Student: The target is an HNH endonuclease signature motif containing protein from Enterobacteriaceae.

Target sequence: MQARIGQGNFRAECLRLYPAGPVTGITFQPLLRASHIKPWSACQTAKERLDPHNGLMLAAHIDTLFDSGWISFANEGDILISNHLDFVTCDKLNLPERIIALPKSSYNYLQWHREYIFKG

Starting binder: MIYPKLTEEDFKAQIESFLRAVDDPALVKRFRETTRKRVPGGKKFYERLMERALKELRKKFPGVDLD

Here is the predicted structure of the unmutated complex.
Amino acid sequence: MQARIGQGNFRAECLRLYPAGPVTGITFQPLLRASHIKPWSACQTAKERLDPHNGLMLAAHIDTLFDSGWISFANEGDILISNHLDFVTCDKLNLPERIIALPKSSYNYLQWHREYIFKG
Amino acid sequence: MIYPKLTEEDFKAQIESFLRAVDDPALVKRFRETTRKRVPGGKKFYERLMERALKELRKKFPGVDLD
Repeated sequence: MQARIGQGNFRAECLRLYPAGPVTGITFQPLLRASHIKPWSACQTAKERLDPHNGLMLAAHIDTLFDSGWISFANEGDILISNHLDFVTCDKLNLPERIIALPKSSYNYLQWHREYIFKG
Repeated sequence: MIYPKLTEEDFKAQIESFLRAVDDPALVKRFRETTRKRVPGGKKFYERLMERALKELRKKFPGVDLD
């Protein structure tokens, strides 16, 4: 709790960017988490931690996949799938081929995620 | 969707996992198409391992055209 000062404002700002979850299309906000792209613990500044462009509104299971690096995203919205996520599980998840193009302000965070979190 | 290229070890693991888990023969075509994008073309290792997998899949789904 103490390490997440400003989390309420972060969520509100992320919801402005993503009124529906970009992967699932879920609009029922209680099912969406304001998930950091570059993890909170890896951020160097309060600006990065509070920047809504360092966030995505993700359903819980998508958040699990993303946070652990089973998936990531290209800037243009293509979903990157790890070689270590088995094919049948991936098919049953029914992921879209791509999501909306992501904001330019998110690109540096997405690049960090692809480099340090995504399992390849 | 974008997939990283598969190493030989990762490809074997993907095949083994697929054979164990697949419950719908319609997935076989999708698996093959996705895999072609993820492996080097013309490499005998990948072609032979996929062909062995298809032999096992034909046993699992008899009478179904998997090609």

Tutor: All structures and binding changes here are computational predictions, not observations.

Student: What happens with I2T and R30N in the binder?

Tutor: The variant is far inferior by the score, with no reliable pose. Binder Ile2 packs against target Asp78 and Leu80, while Arg30 touches target Phe87 and forms a salt bridge with Asp91. Threonine offers less nonpolar surface and asparagine no charge, so either could be responsible.

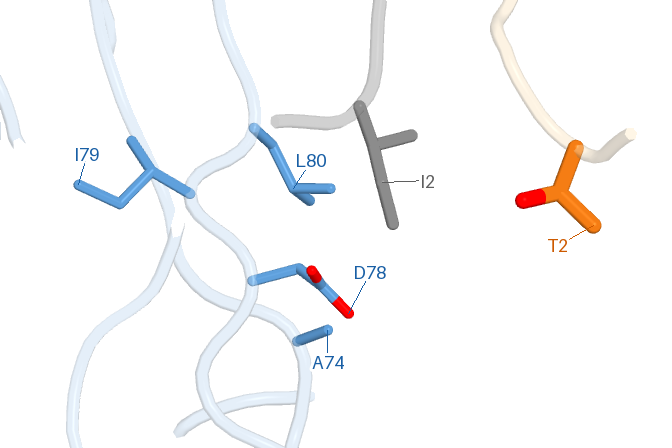
I2T overlaid on the earlier pose near target Asp78 and Leu80, with old side chain gray, new orange and target residues blue. Only one of the repeated predictions is pictured each time, with dashes for its possible hydrogen bonds; the text follows the consensus of the predictions, so the two can differ.

Student: And I2V with F31E?

Tutor: Again far inferior, and not confidently placed. Valine only trims Ile2, whereas glutamate puts a charge where binder Phe31 meets target Phe87. I suspect the latter, but neither edit is isolated.

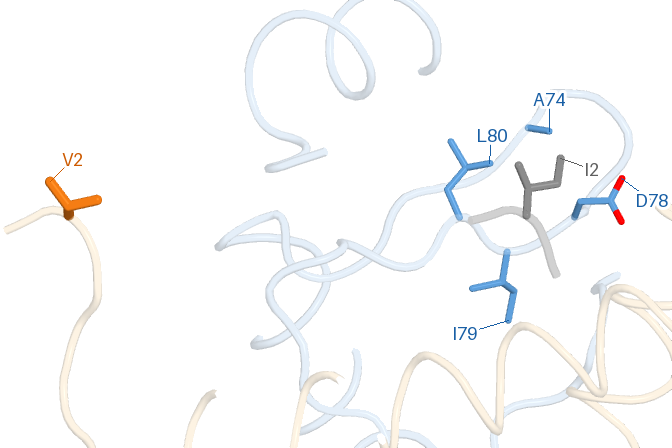
I2V overlaid on the earlier pose near target Asp78 and Leu80.

Student: How about M1A and Q14A?

Tutor: By the score they are far inferior, leaving the pose uncertain. Alanine can reproduce neither binder Met1's packing against target Ile81, Leu95 and Glu97 nor Gln14's hydrogen bonds to the target backbone at Asn83 and Leu85.

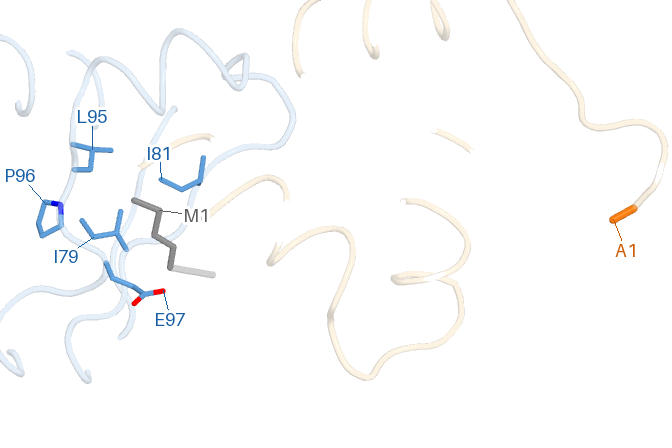
M1A overlaid on the earlier pose near target Ile81, Leu95 and Glu97.

Student: What do F18Y and V22N do?

Tutor: They give a far inferior variant without a dependable pose. Binder Phe18 lies against target Phe87 and Val88, and Val22 just grazes Val88. Both edits add polar groups beside a greasy patch, which may be costly.

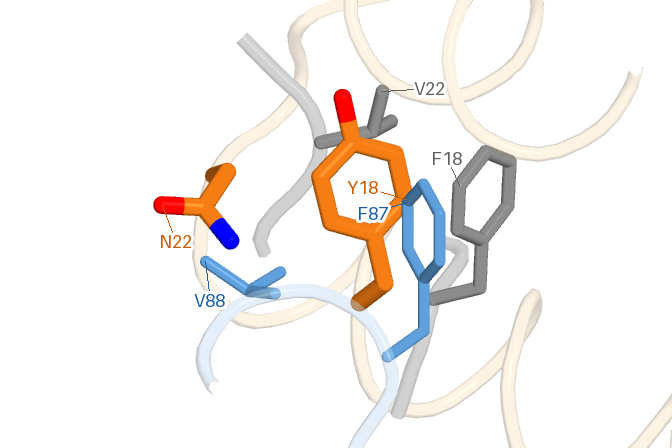
F18Y and V22N beside target Phe87 and Val88.

Student: Suppose we combine Q14Y, L27A and R38K.

Tutor: That is far inferior by the score, and its placement is unclear. Three contacts are at stake: Gln14's bonds to the target backbone, binder Leu27's packing on target Asp91, and binder Arg38's hydrogen bond to target Asn83. Their effects cannot be separated.

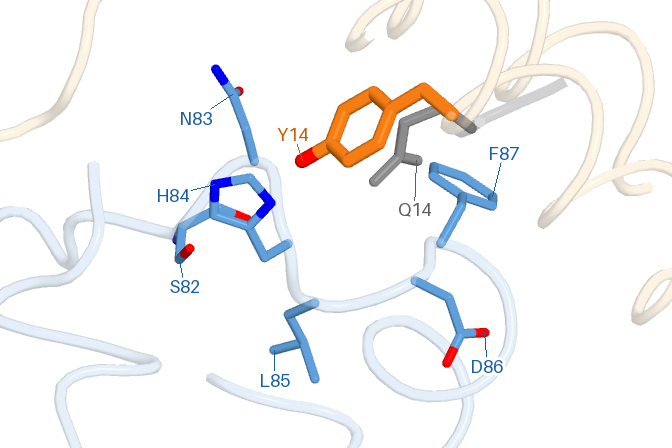
Q14Y overlaid on the earlier pose near target Asn83, Leu85 and Phe87.

Student: What about L6D alone?

Tutor: It is inferior, with no convincing pose. Leu6, in the binder's opening loop, rests against target Asn83. A short, charged aspartate probably covers that residue poorly.

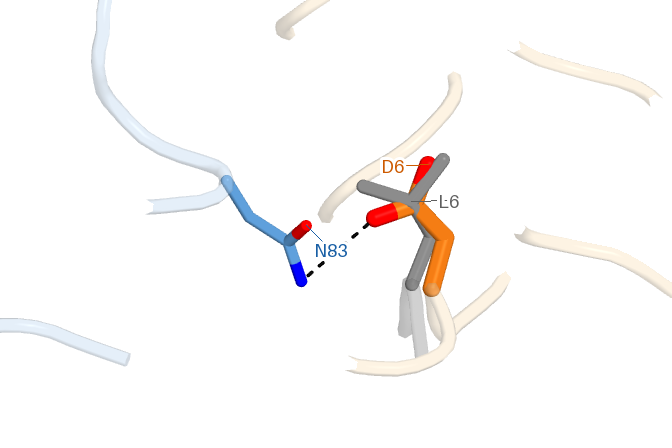
L6D beside target Asn83.

Student: And L6M?

Tutor: Methionine is superior by the score, so this becomes the template, replacing the starting design. Met6 still packs on target Asn83, which now also meets binder Asp10 and hydrogen-bonds to the backbone of binder Pro4. A flexible nonpolar chain may let the loop settle closer.

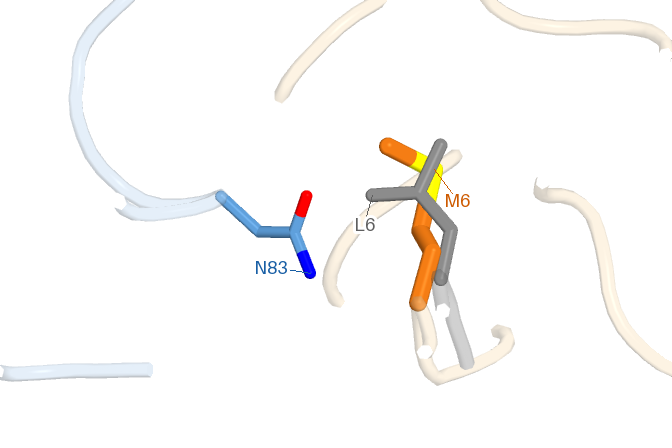
L6M beside target Asn83.

Student: Does K5L change anything?

Tutor: It comes out about level, and the template keeps Lys5. Either residue bonds to target Asn83 through its backbone, which probably explains why the side chain matters little.

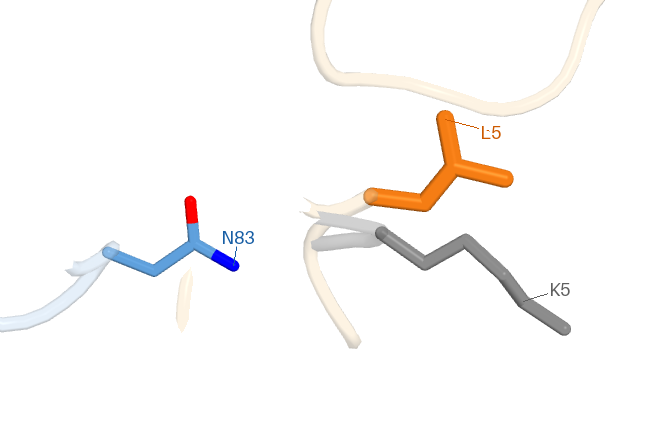
K5L beside target Asn83.

Student: How does F18Y fare with A21F?

Tutor: The pair is far inferior by the score and yields no trustworthy pose. Binder Ala21 sits against target Val88, where a ring may not fit. Tyr18 has now appeared in two poor variants, though never alone, so its hydroxyl remains only a suspect.

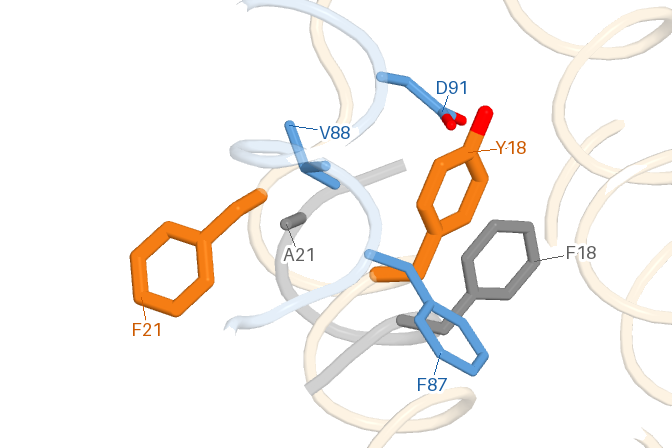
F18Y and A21F near target Phe87, Val88 and Asp91.

Student: What comes of Y3I and T34F?

Tutor: A superior variant, and both edits enter the template. Phe34, in the binder's second helix, packs on target Phe87 as threonine did, plausibly with more nonpolar surface. Ile3 gives up Tyr3's contact with target Ile81, whose backbone now bonds to binder Arg38. Binder Met1 shifts from target Ile81, Leu95 and Glu97 to Asp78. Neither edit can take sole credit.

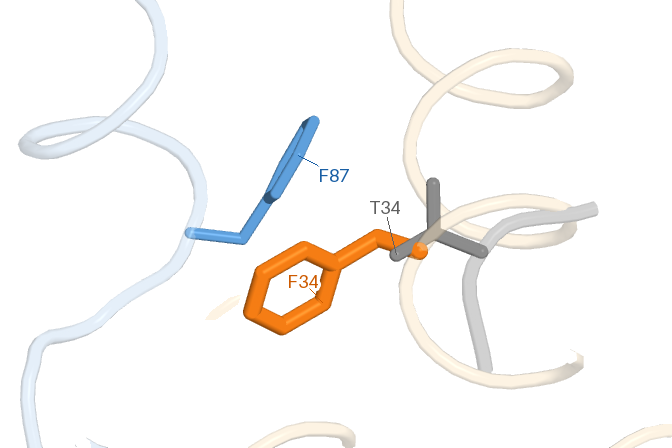
T34F beside target Phe87.

Student: What about R30Q?

Tutor: By the score it is far inferior, and no pose is well supported. Neutral, polar glutamine cannot form Arg30's salt bridge with target Asp91 and probably packs less well on Phe87.

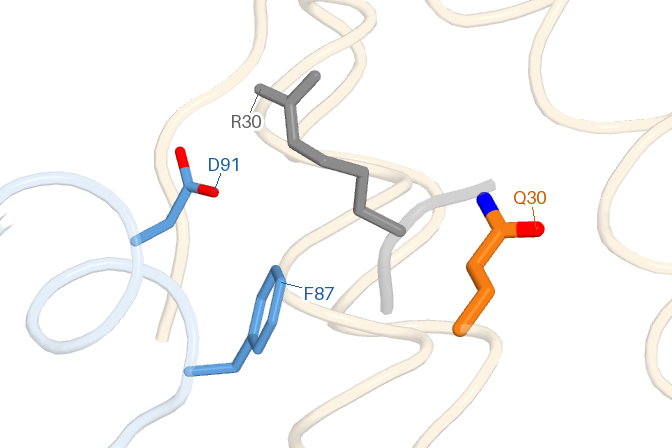
R30Q overlaid on the earlier pose near target Phe87 and Asp91.

Student: And R38Q?

Tutor: Also far inferior. Binder Arg38 hydrogen-bonds to target Asn83 and the Ile81 backbone, but Gln38 makes no lasting contact, presumably lacking the reach. Binder Met1 returns from target Asp78 to its original partners, which evidently does not compensate.

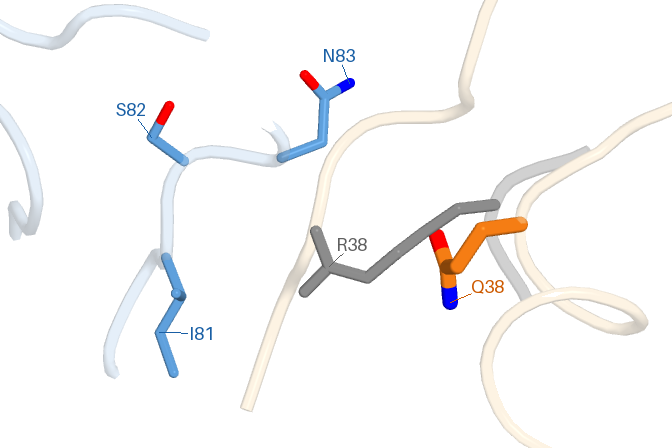
R38Q near target Ile81, Ser82 and Asn83.

Student: How do D10M, G41P and L49Y perform together?

Tutor: They are superior by the score, and the template takes all three. In the binder's first helix, Asp10 only brushes target Asn83 and His84, while Met10 packs against both. That is the visible gain, but positions 41 and 49, which have no stable target contact before or after, could contribute through the binder's fold.

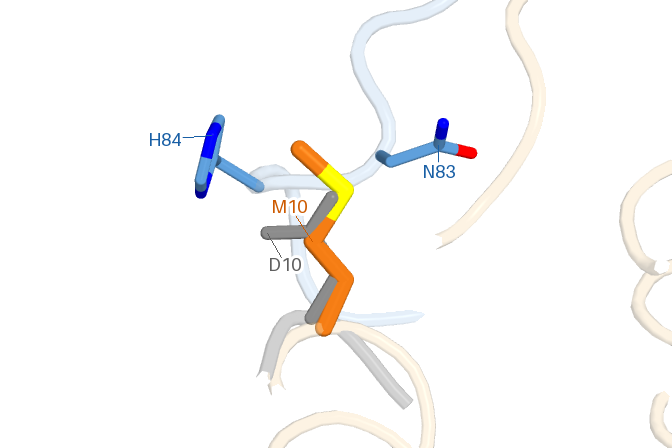
D10M beside target Asn83 and His84.

Student: What does R30M do?

Tutor: It is inferior. Met30 keeps the packing on target Phe87 but loses the salt bridge, and binder Leu27 moves from target Asp91 to Phe87. Nonpolar contact seems to do only part of this position's job.

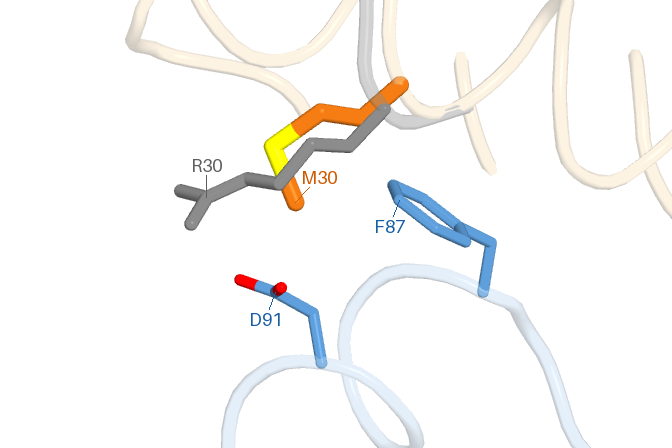
R30M beside target Phe87 and Asp91.

Student: And R30K?

Tutor: The score is essentially unchanged, so Arg30 stays. Lysine preserves both the packing on target Phe87 and the salt bridge with Asp91. Together with the glutamine and methionine variants, this suggests a need for a long chain with a positive tip.

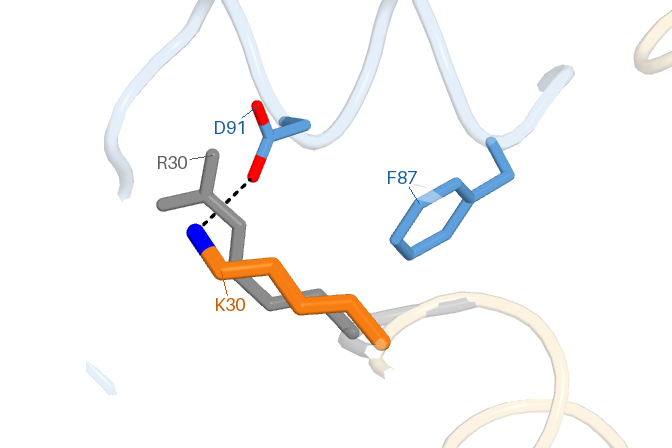
R30K beside target Phe87 and Asp91.

Student: What happens with K5L, M6F and E47D?

Tutor: The combination is far inferior by the score, and the contacts do not explain why. Binder Leu5 and Phe6 still engage target Asn83 as their predecessors do, and position 47, in the third helix, has no persistent target contact either way. K5L made little difference on an earlier template, which points tentatively to the other edits.

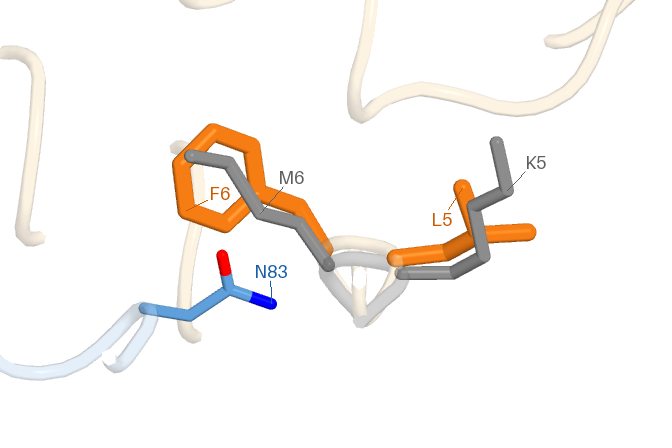
K5L and M6F beside target Asn83.

Student: How about P4S with F31V?

Tutor: Far inferior, with the pose in doubt. Binder Pro4 packs on target Phe118 and Gly120 and bonds through its backbone to Asn83. Serine may loosen that loop, while valine shrinks the surface that binder position 31 offers target Phe87. Either could matter.

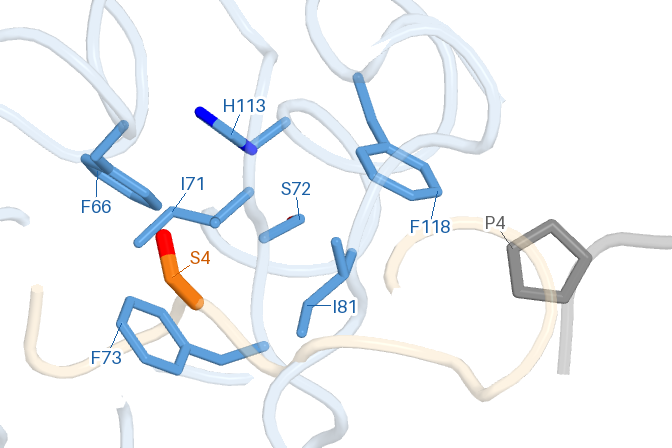
P4S overlaid on the earlier pose near target Ile81 and Phe118.

Student: Which design is best overall?

Tutor: The template carrying Y3I, L6M, D10M, T34F, G41P and L49Y. It is far superior to the start by the score, and its interface is confidently predicted.

Final binder: MIIPKMTEEMFKAQIESFLRAVDDPALVKRFREFTRKRVPPGKKFYERYMERALKELRKKFPGVDLD

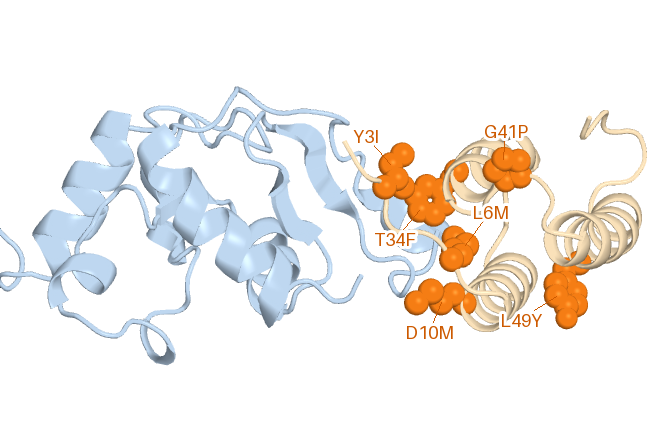
The final complex, with target pale blue, binder pale orange and side chains that differ from the start as orange spheres.

Student: So what does this target want from a binder?

Tutor: The predictions favor nonpolar cover for target Phe87 and Val88, supplied by binder Phe18, Ala21, Phe31 and Phe34. Beside that patch, binder position 30 does best with arginine or lysine, which can lie on target Phe87 while pairing with Asp91.

Around target Asn83, they favor flexible nonpolar packing from binder Met6 and probably Met10, plus hydrogen bonds from Arg38, Gln14 and the backbone of positions 4 and 5. Binder Pro4 also covers target Phe118, while the side chain at position 5 appears more forgiving.

Single edits argue against aspartate at binder position 6, a neutral residue at 30 and glutamine at 38. The predictions also disfavor variants that make binder positions 18 or 31 more polar, shrink 31, enlarge 21, or replace Pro4 or Gln14, although those warnings rest only on combined edits.